# Fitting a minibinder to the helical face of an HPt domain

How do you cover an oily patch on a protein when charged and polar groups sit right beside it? Hydrophobic side chains benefit from being buried, but their polar neighbors need either water or a replacement partner. That is the problem posed by this target, an HPt domain-containing protein from Planctomycetota.

Target sequence: MKANLNDIADCRKSKWENDEIVFDKDEALGINANEEEFLKELAEMFIDGLPEQLSSIKEAVQRRDNNALEKSAHKLKGAVANFGNNSMFKVALSLEMMGRENRLEDVVEAYGALTREATRLVNALRNFIKSK

Starting minibinder, 93 residues long: SDFTPLEQEEIALLAHFIAQLLALLNRGSGSPSEEEILRRLRRARRREGTLREAGAALAEELARGLAPADRETFRRMVESSADHAVRVAAARQ

Structure prediction before any mutation:
Amino acid sequence: MKANLNDIADCRKSKWENDEIVFDKDEALGINANEEEFLKELAEMFIDGLPEQLSSIKEAVQRRDNNALEKSAHKLKGAVANFGNNSMFKVALSLEMMGRENRLEDVVEAYGALTREATRLVNALRNFIKSK
Amino acid sequence: SDFTPLEQEEIALLAHFIAQLLALLNRGSGSPSEEEILRRLRRARRREGTLREAGAALAEELARGLAPADRETFRRMVESSADHAVRVAAARQ
Repeated sequence: MKANLNDIADCRKSKWENDEIVFDKDEALGINANEEEFLKELAEMFIDGLPEQLSSIKEAVQRRDNNALEKSAHKLKGAVANFGNNSMFKVALSLEMMGRENRLEDVVEAYGALTREATRLVNALRNFIKSK
Repeated sequence: SDFTPLEQEEIALLAHFIAQLLALLNRGSGSPSEEEILRRLRRARRREGTLREAGAALAEELARGLAPADRETFRRMVESSADHAVRVAAARQ
């Protein structure tokens, strides 16, 4: 199980699936003083740093290290917050709370949801970066 | 107040941008709040002739809390953010 975390995430249907907004450009612009160029720069930095942040969470999940999970999910939540209270933010918050409360029963499923939401947000941010 | 309404808006915008940059760069525990950044930026602005200079001085202080690989990026983004803050504040007047 632990050795195949990515395979588990791919195969599981998650209770974390939802139809919530992936990226609301107008909300994110409001957070960033309506500065589109600044927000595009933040988006590029986020995409570049995301693999390392996901790896930190994955390792915490694999080891069932609740303190590391809380800390790494908290960091990711802060980075995602630049783009609004979106679906990825909510999954990151859930993982943070699972770590804080040492509730690890569903953590593999939650990590799977996180990786799916990360793919969705990255795709939306790439389209935003390309837009005029 | 010590600052005109235009200057106050410039300072508030830059403090907000700095807070967002710090959140993204995963500064370690003890990252200053936006309110603390604002207070520190006001102090720097009293000593420096421009928002850009005040931002650079504060960025130098804050960069010491970041990983070495992130420090130049942070300083450059703060500089760019100061220029943006000045333009946005002027446009809103």

The site includes the target's hydrophobic Phe38, Leu42, Met45 and Phe46, along with its acidic Glu35, Glu37 and Glu41 and polar Asn82. The binder meets it with helices 1 and 4. In each round, a script makes a mutation in the working design, the best variant so far, and the two are compared. All the structures are computed, so every effect on binding is a prediction and not a measurement.

## The contacts around target Met45 and Phe38

Q: Binder Thr73, on helix 4, rests against target Met45. What does p.Thr73Met do?

A: Computed binding goes down, and the variant has no reliable placement on the target. The longer methionine may not fit where the compact threonine does. Thr73 stays.

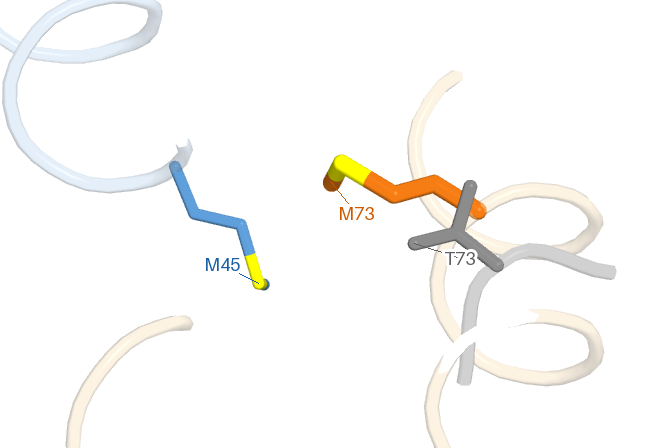
The p.Thr73Met mutation beside target Met45, with the old side chain in gray, the new one in orange and the target's residues in blue. Dashes in these pictures mark polar contacts in a single prediction; a bond that most other predictions lack is treated as absent in the text.

Q: On helix 1, binder Leu21 lies against target Phe38. How does p.Leu21Ala fare?

A: It is disfavored by the calculation, which finds no convincing bound arrangement. Alanine is probably too short to reach the aromatic ring, leaving hydrophobic surface uncovered. Leu21 is kept.

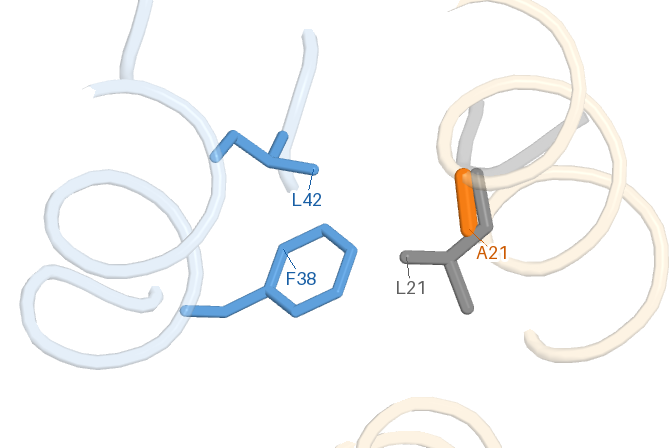
The p.Leu21Ala mutation, with target Phe38 and Leu42.

Q: Binder Phe17, a turn earlier, touches target Ala33, Glu35 and Phe38. What happens with p.Phe17His?

A: Predicted binding is about the same. His17 contacts target Asn32 and Phe38. Elsewhere, binder Gln20 gains a backbone hydrogen bond with target Asn82, and binder His84 bonds to target Glu35, which loses its contact with binder Val88. These gains and losses may cancel. The working design keeps Phe17.

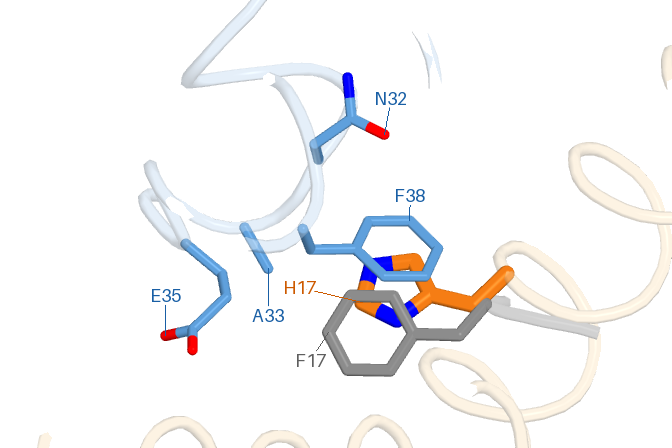
The p.Phe17His mutation among target Asn32, Ala33, Glu35 and Phe38.

## Helix 1 and the edge near target Ile31

Q: Binder Gln20 leans on target Asn82. What comes of p.Gln20Arg?

A: The mutation is predicted to stabilize the complex. Arg20 lies against target Ile31, Phe38 and Asn82 and hydrogen-bonds with Asn82, including through the backbone, while binder Met77 loses touch with Phe38. Arginine plausibly suits this mixed surface because it pairs a long hydrocarbon stem with a polar tip. Arg20 joins the working design.

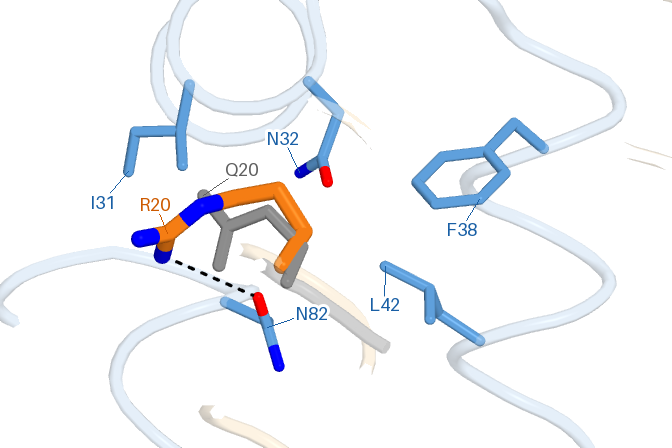
The p.Gln20Arg mutation, with target Ile31, Asn32, Phe38, Leu42 and Asn82.

Q: Binder His16 makes a hydrogen bond to the backbone of target Ile31. What is the effect of p.His16Tyr?

A: Computed binding goes down sharply, and no dependable complex emerges. A backbone partner has little freedom to move, so the longer tyrosine probably cannot reproduce the geometry of histidine's bond. His16 remains.

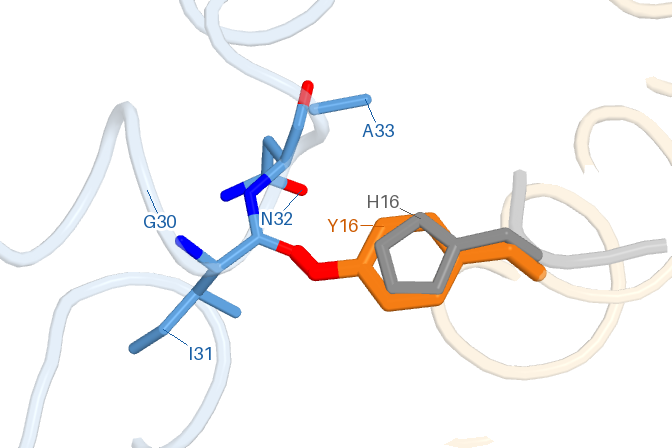
The p.His16Tyr mutation next to target Gly30, Ile31, Asn32 and Ala33.

Q: Binder Leu13, also on helix 1, only grazes target Ala33. Where does p.Leu13Lys lead?

A: It is computed to be unfavorable. Lys13 finds no lasting partner on the target, and the binder sits differently. The faint original contact does not explain the loss. Leu13 is retained.

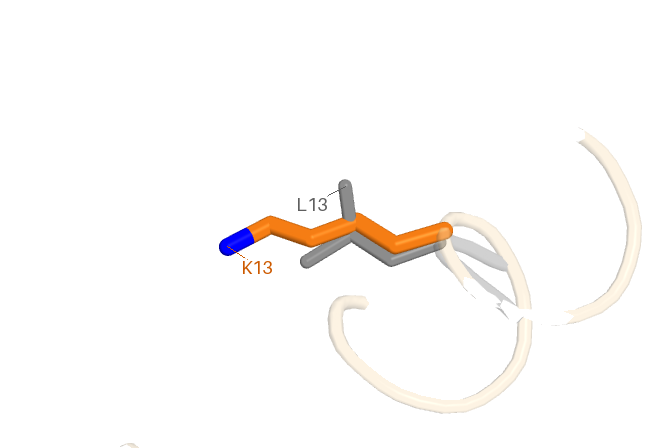
The p.Leu13Lys mutation, with the old binder overlaid on the new pose and no target residue near enough to draw.

## The middle of the site

Q: Binder Met77, on helix 4, lies across target Glu41 and Met45. How is p.Met77Asp received?

A: The calculation strongly disfavors it and cannot place the binder with confidence. Aspartate would give up nonpolar contact with Met45 and bring a negative charge toward Glu41, and both effects are likely to hurt. Met77 stays.

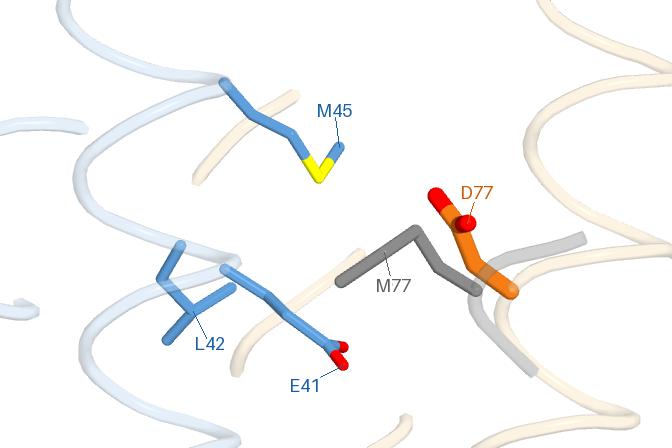
The p.Met77Asp mutation facing target Glu41, Leu42 and Met45.

Q: Binder Leu24, on helix 1, nestles among target Leu42, Met45, Phe46 and Ala79. What about its isomer, through p.Leu24Ile?

A: Computed binding holds roughly steady. Ile24 keeps target Met45, Phe46 and Ala79, and trades Leu42 for Asn82 and Phe83. The pocket seems to accept an aliphatic side chain with either branching pattern. Leu24 is kept.

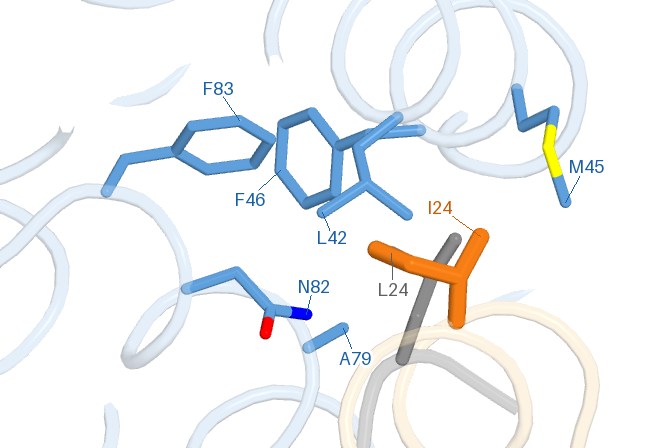
The p.Leu24Ile mutation amid target Leu42, Met45, Phe46, Ala79, Asn82 and Phe83.

Q: Binder Arg20 now touches target Ile31 and Phe38 and hydrogen-bonds with Asn82. What follows from p.Arg20His?

A: This is predicted to destabilize the complex severely, and no trustworthy pose is found. Histidine can form hydrogen bonds too, but its short, rigid ring may lack the reach and flexibility that glutamine and especially arginine offer. Arg20 remains.

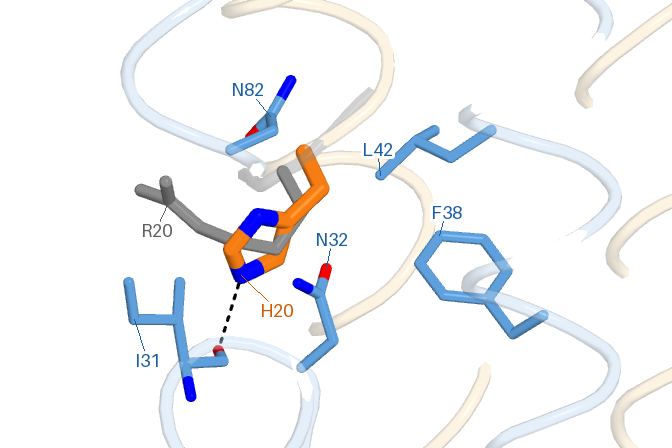
The p.Arg20His mutation, with target Ile31, Asn32, Phe38, Leu42 and Asn82.

## The margins of the interface

Q: Binder Ser80, on helix 4, just brushes target Glu41. What does p.Ser80Asn bring?

A: Computed binding goes down. Asn80 makes no persistent contact with the target, and so small a change in contacts offers no clear explanation. Ser80 stays.

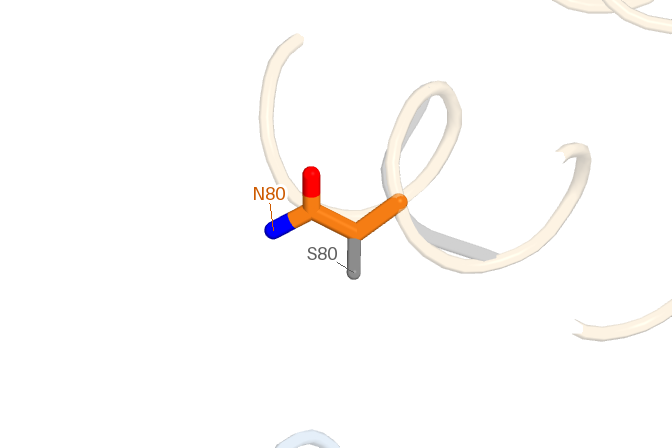
The p.Ser80Asn mutation, with the old binder superimposed on the new pose and no target residue within drawing range.

Q: Binder Arg27, in the loop after helix 1, has no consistent contact with the target. How does p.Arg27Gly turn out?

A: It is strongly favored by the calculation. Gly27 comes lightly against target His74, Lys75, Gly78 and Ala79, contacts too faint to explain the gain alone. Removing a bulky positive side chain near Lys75 may let the loop approach, and glycine's flexible backbone may help it turn. Gly27 is carried forward with Arg20.

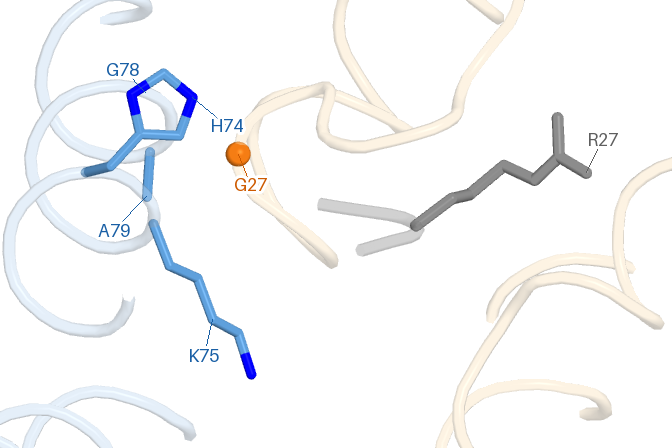
The p.Arg27Gly mutation near target His74, Lys75, Gly78 and Ala79, with the old binder overlaid on the new pose.

## Helix 4 and the target's glutamates

Q: Binder Met77 still spans target Glu41 and Met45. What happens with p.Met77His?

A: The calculation shows no real preference. His77 touches both residues and adds a hydrogen bond to Glu41. Taken with the aspartate result, this suggests that the position tolerates polarity if the side chain keeps its packing and carries no negative charge. The working design retains Met77.

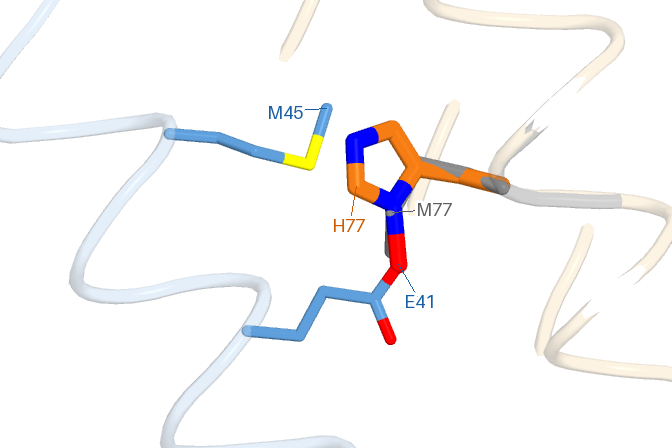
The p.Met77His mutation against target Glu41 and Met45.

Q: In the working design, binder His84 touches target Glu35 and hydrogen-bonds to it. What does p.His84Arg do?

A: Computed binding goes up. Arg84 lies along target Glu35 and Phe38 and forms salt bridges with Glu37 and Glu41. Its length and dependable positive charge probably suit this acidic cluster better than a mostly neutral histidine. Arg84 enters the working design.

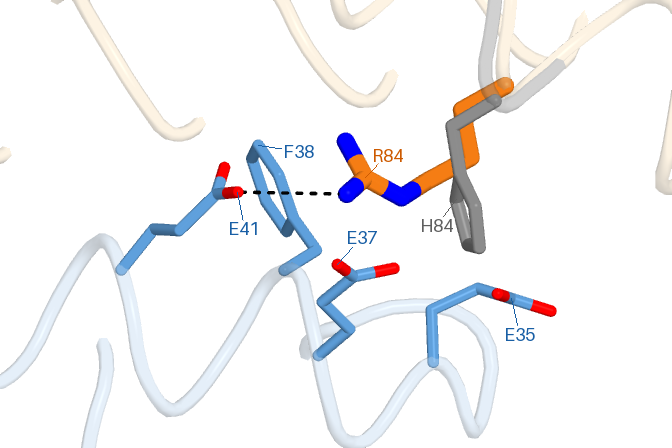
The p.His84Arg mutation, with target Glu35, Glu37, Phe38 and Glu41.

Q: Binder Ser80 still skims target Glu41. How does p.Ser80Asn fare with Gly27 and Arg84 in the binder?

A: This time predicted binding is essentially unchanged. Asn80 again has no stable target partner, and binder Arg84 loses its salt bridge to target Glu37. The mutation's effect seems to depend on the surrounding design, though the contacts do not show why. Ser80 is kept.

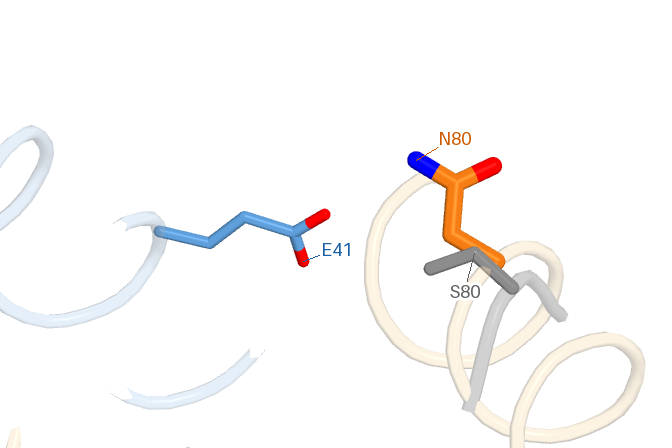
The p.Ser80Asn mutation beside target Glu41.

## The pocket around binder position 24

Q: Binder Leu24 remains seated among target Leu42, Met45, Phe46 and Ala79. What is the effect of p.Leu24Val?

A: It is computed to be about neutral. Val24 keeps target Leu42, Met45 and Phe46 and exchanges Ala79 for Asn82. Binder Arg20 loses its backbone hydrogen bond with Asn82, and binder Arg92 loses its bond to the backbone of target Ala33. Valine apparently still covers enough of the pocket. Leu24 stays.

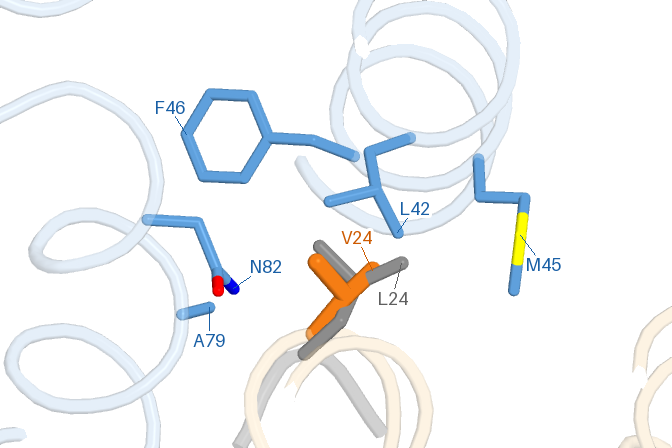
The p.Leu24Val mutation among target Leu42, Met45, Phe46, Ala79 and Asn82.

Q: With binder Leu24 touching those same pocket residues, what comes of p.Leu24Trp?

A: It is computed to be highly unfavorable, with no credible docked arrangement. Since leucine, isoleucine and valine perform alike, the likeliest reason is that tryptophan's broad, rigid ring system is too large for the space. Leu24 is retained.

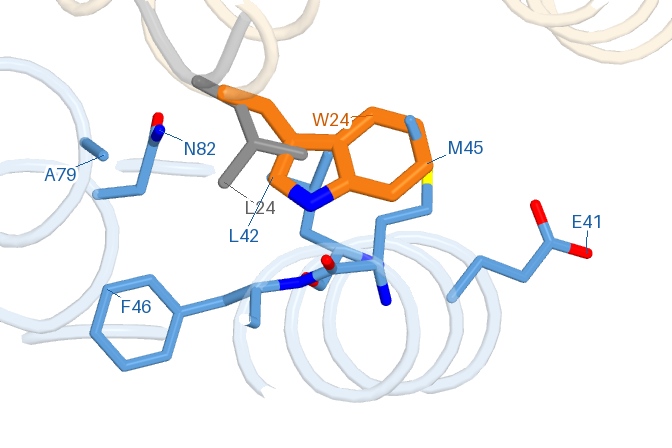
The p.Leu24Trp variant overlaid on the earlier design's pose, with target Glu41, Leu42, Met45, Phe46, Ala79 and Asn82.

## The whole interface

The best design of the series carries p.Gln20Arg/p.Arg27Gly/p.His84Arg. Its computed binding is far better than that of the starting design, and its interface is predicted with confidence.

Final sequence: SDFTPLEQEEIALLAHFIARLLALLNGGSGSPSEEEILRRLRRARRREGTLREAGAALAEELARGLAPADRETFRRMVESSADRAVRVAAARQ

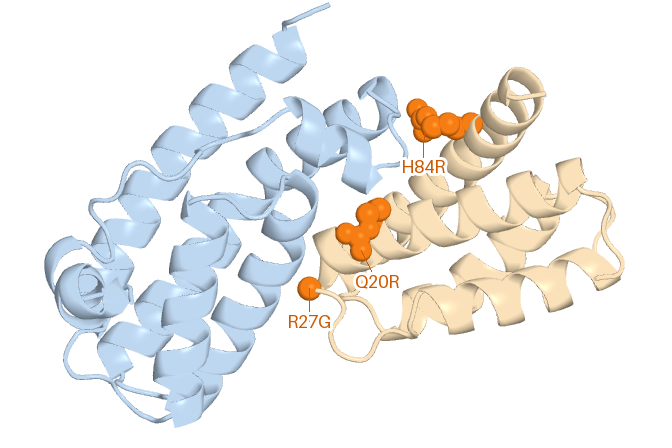
The final complex, with the target in pale blue, the binder in pale orange and the side chains that differ from the start as orange spheres.

At the center of this site, the predictions favor hydrophobic side chains of moderate size. Binder position 24 takes leucine, isoleucine or valine against target Met45 and Phe46, and binder Leu21 covers target Phe38 and Met45. Nearby, binder position 17 accepts phenylalanine or histidine, and position 77 methionine or histidine.

Around that center, they favor polar groups with suitable reach: binder His16 for the backbone of target Ile31, binder Arg20 for target Asn82, and binder Arg84 for target Glu37 and Glu41. Both arginines also touch target Phe38. Where the binder's loop passes target Lys75, glycine is much preferred to arginine at position 27.

The binder changes that the predictions most strongly advise against are tryptophan at 24, aspartate at 77, tyrosine at 16 and histidine at 20. They also disfavor alanine at 21, methionine at 73 and lysine at 13, while asparagine at 80 is neutral at best.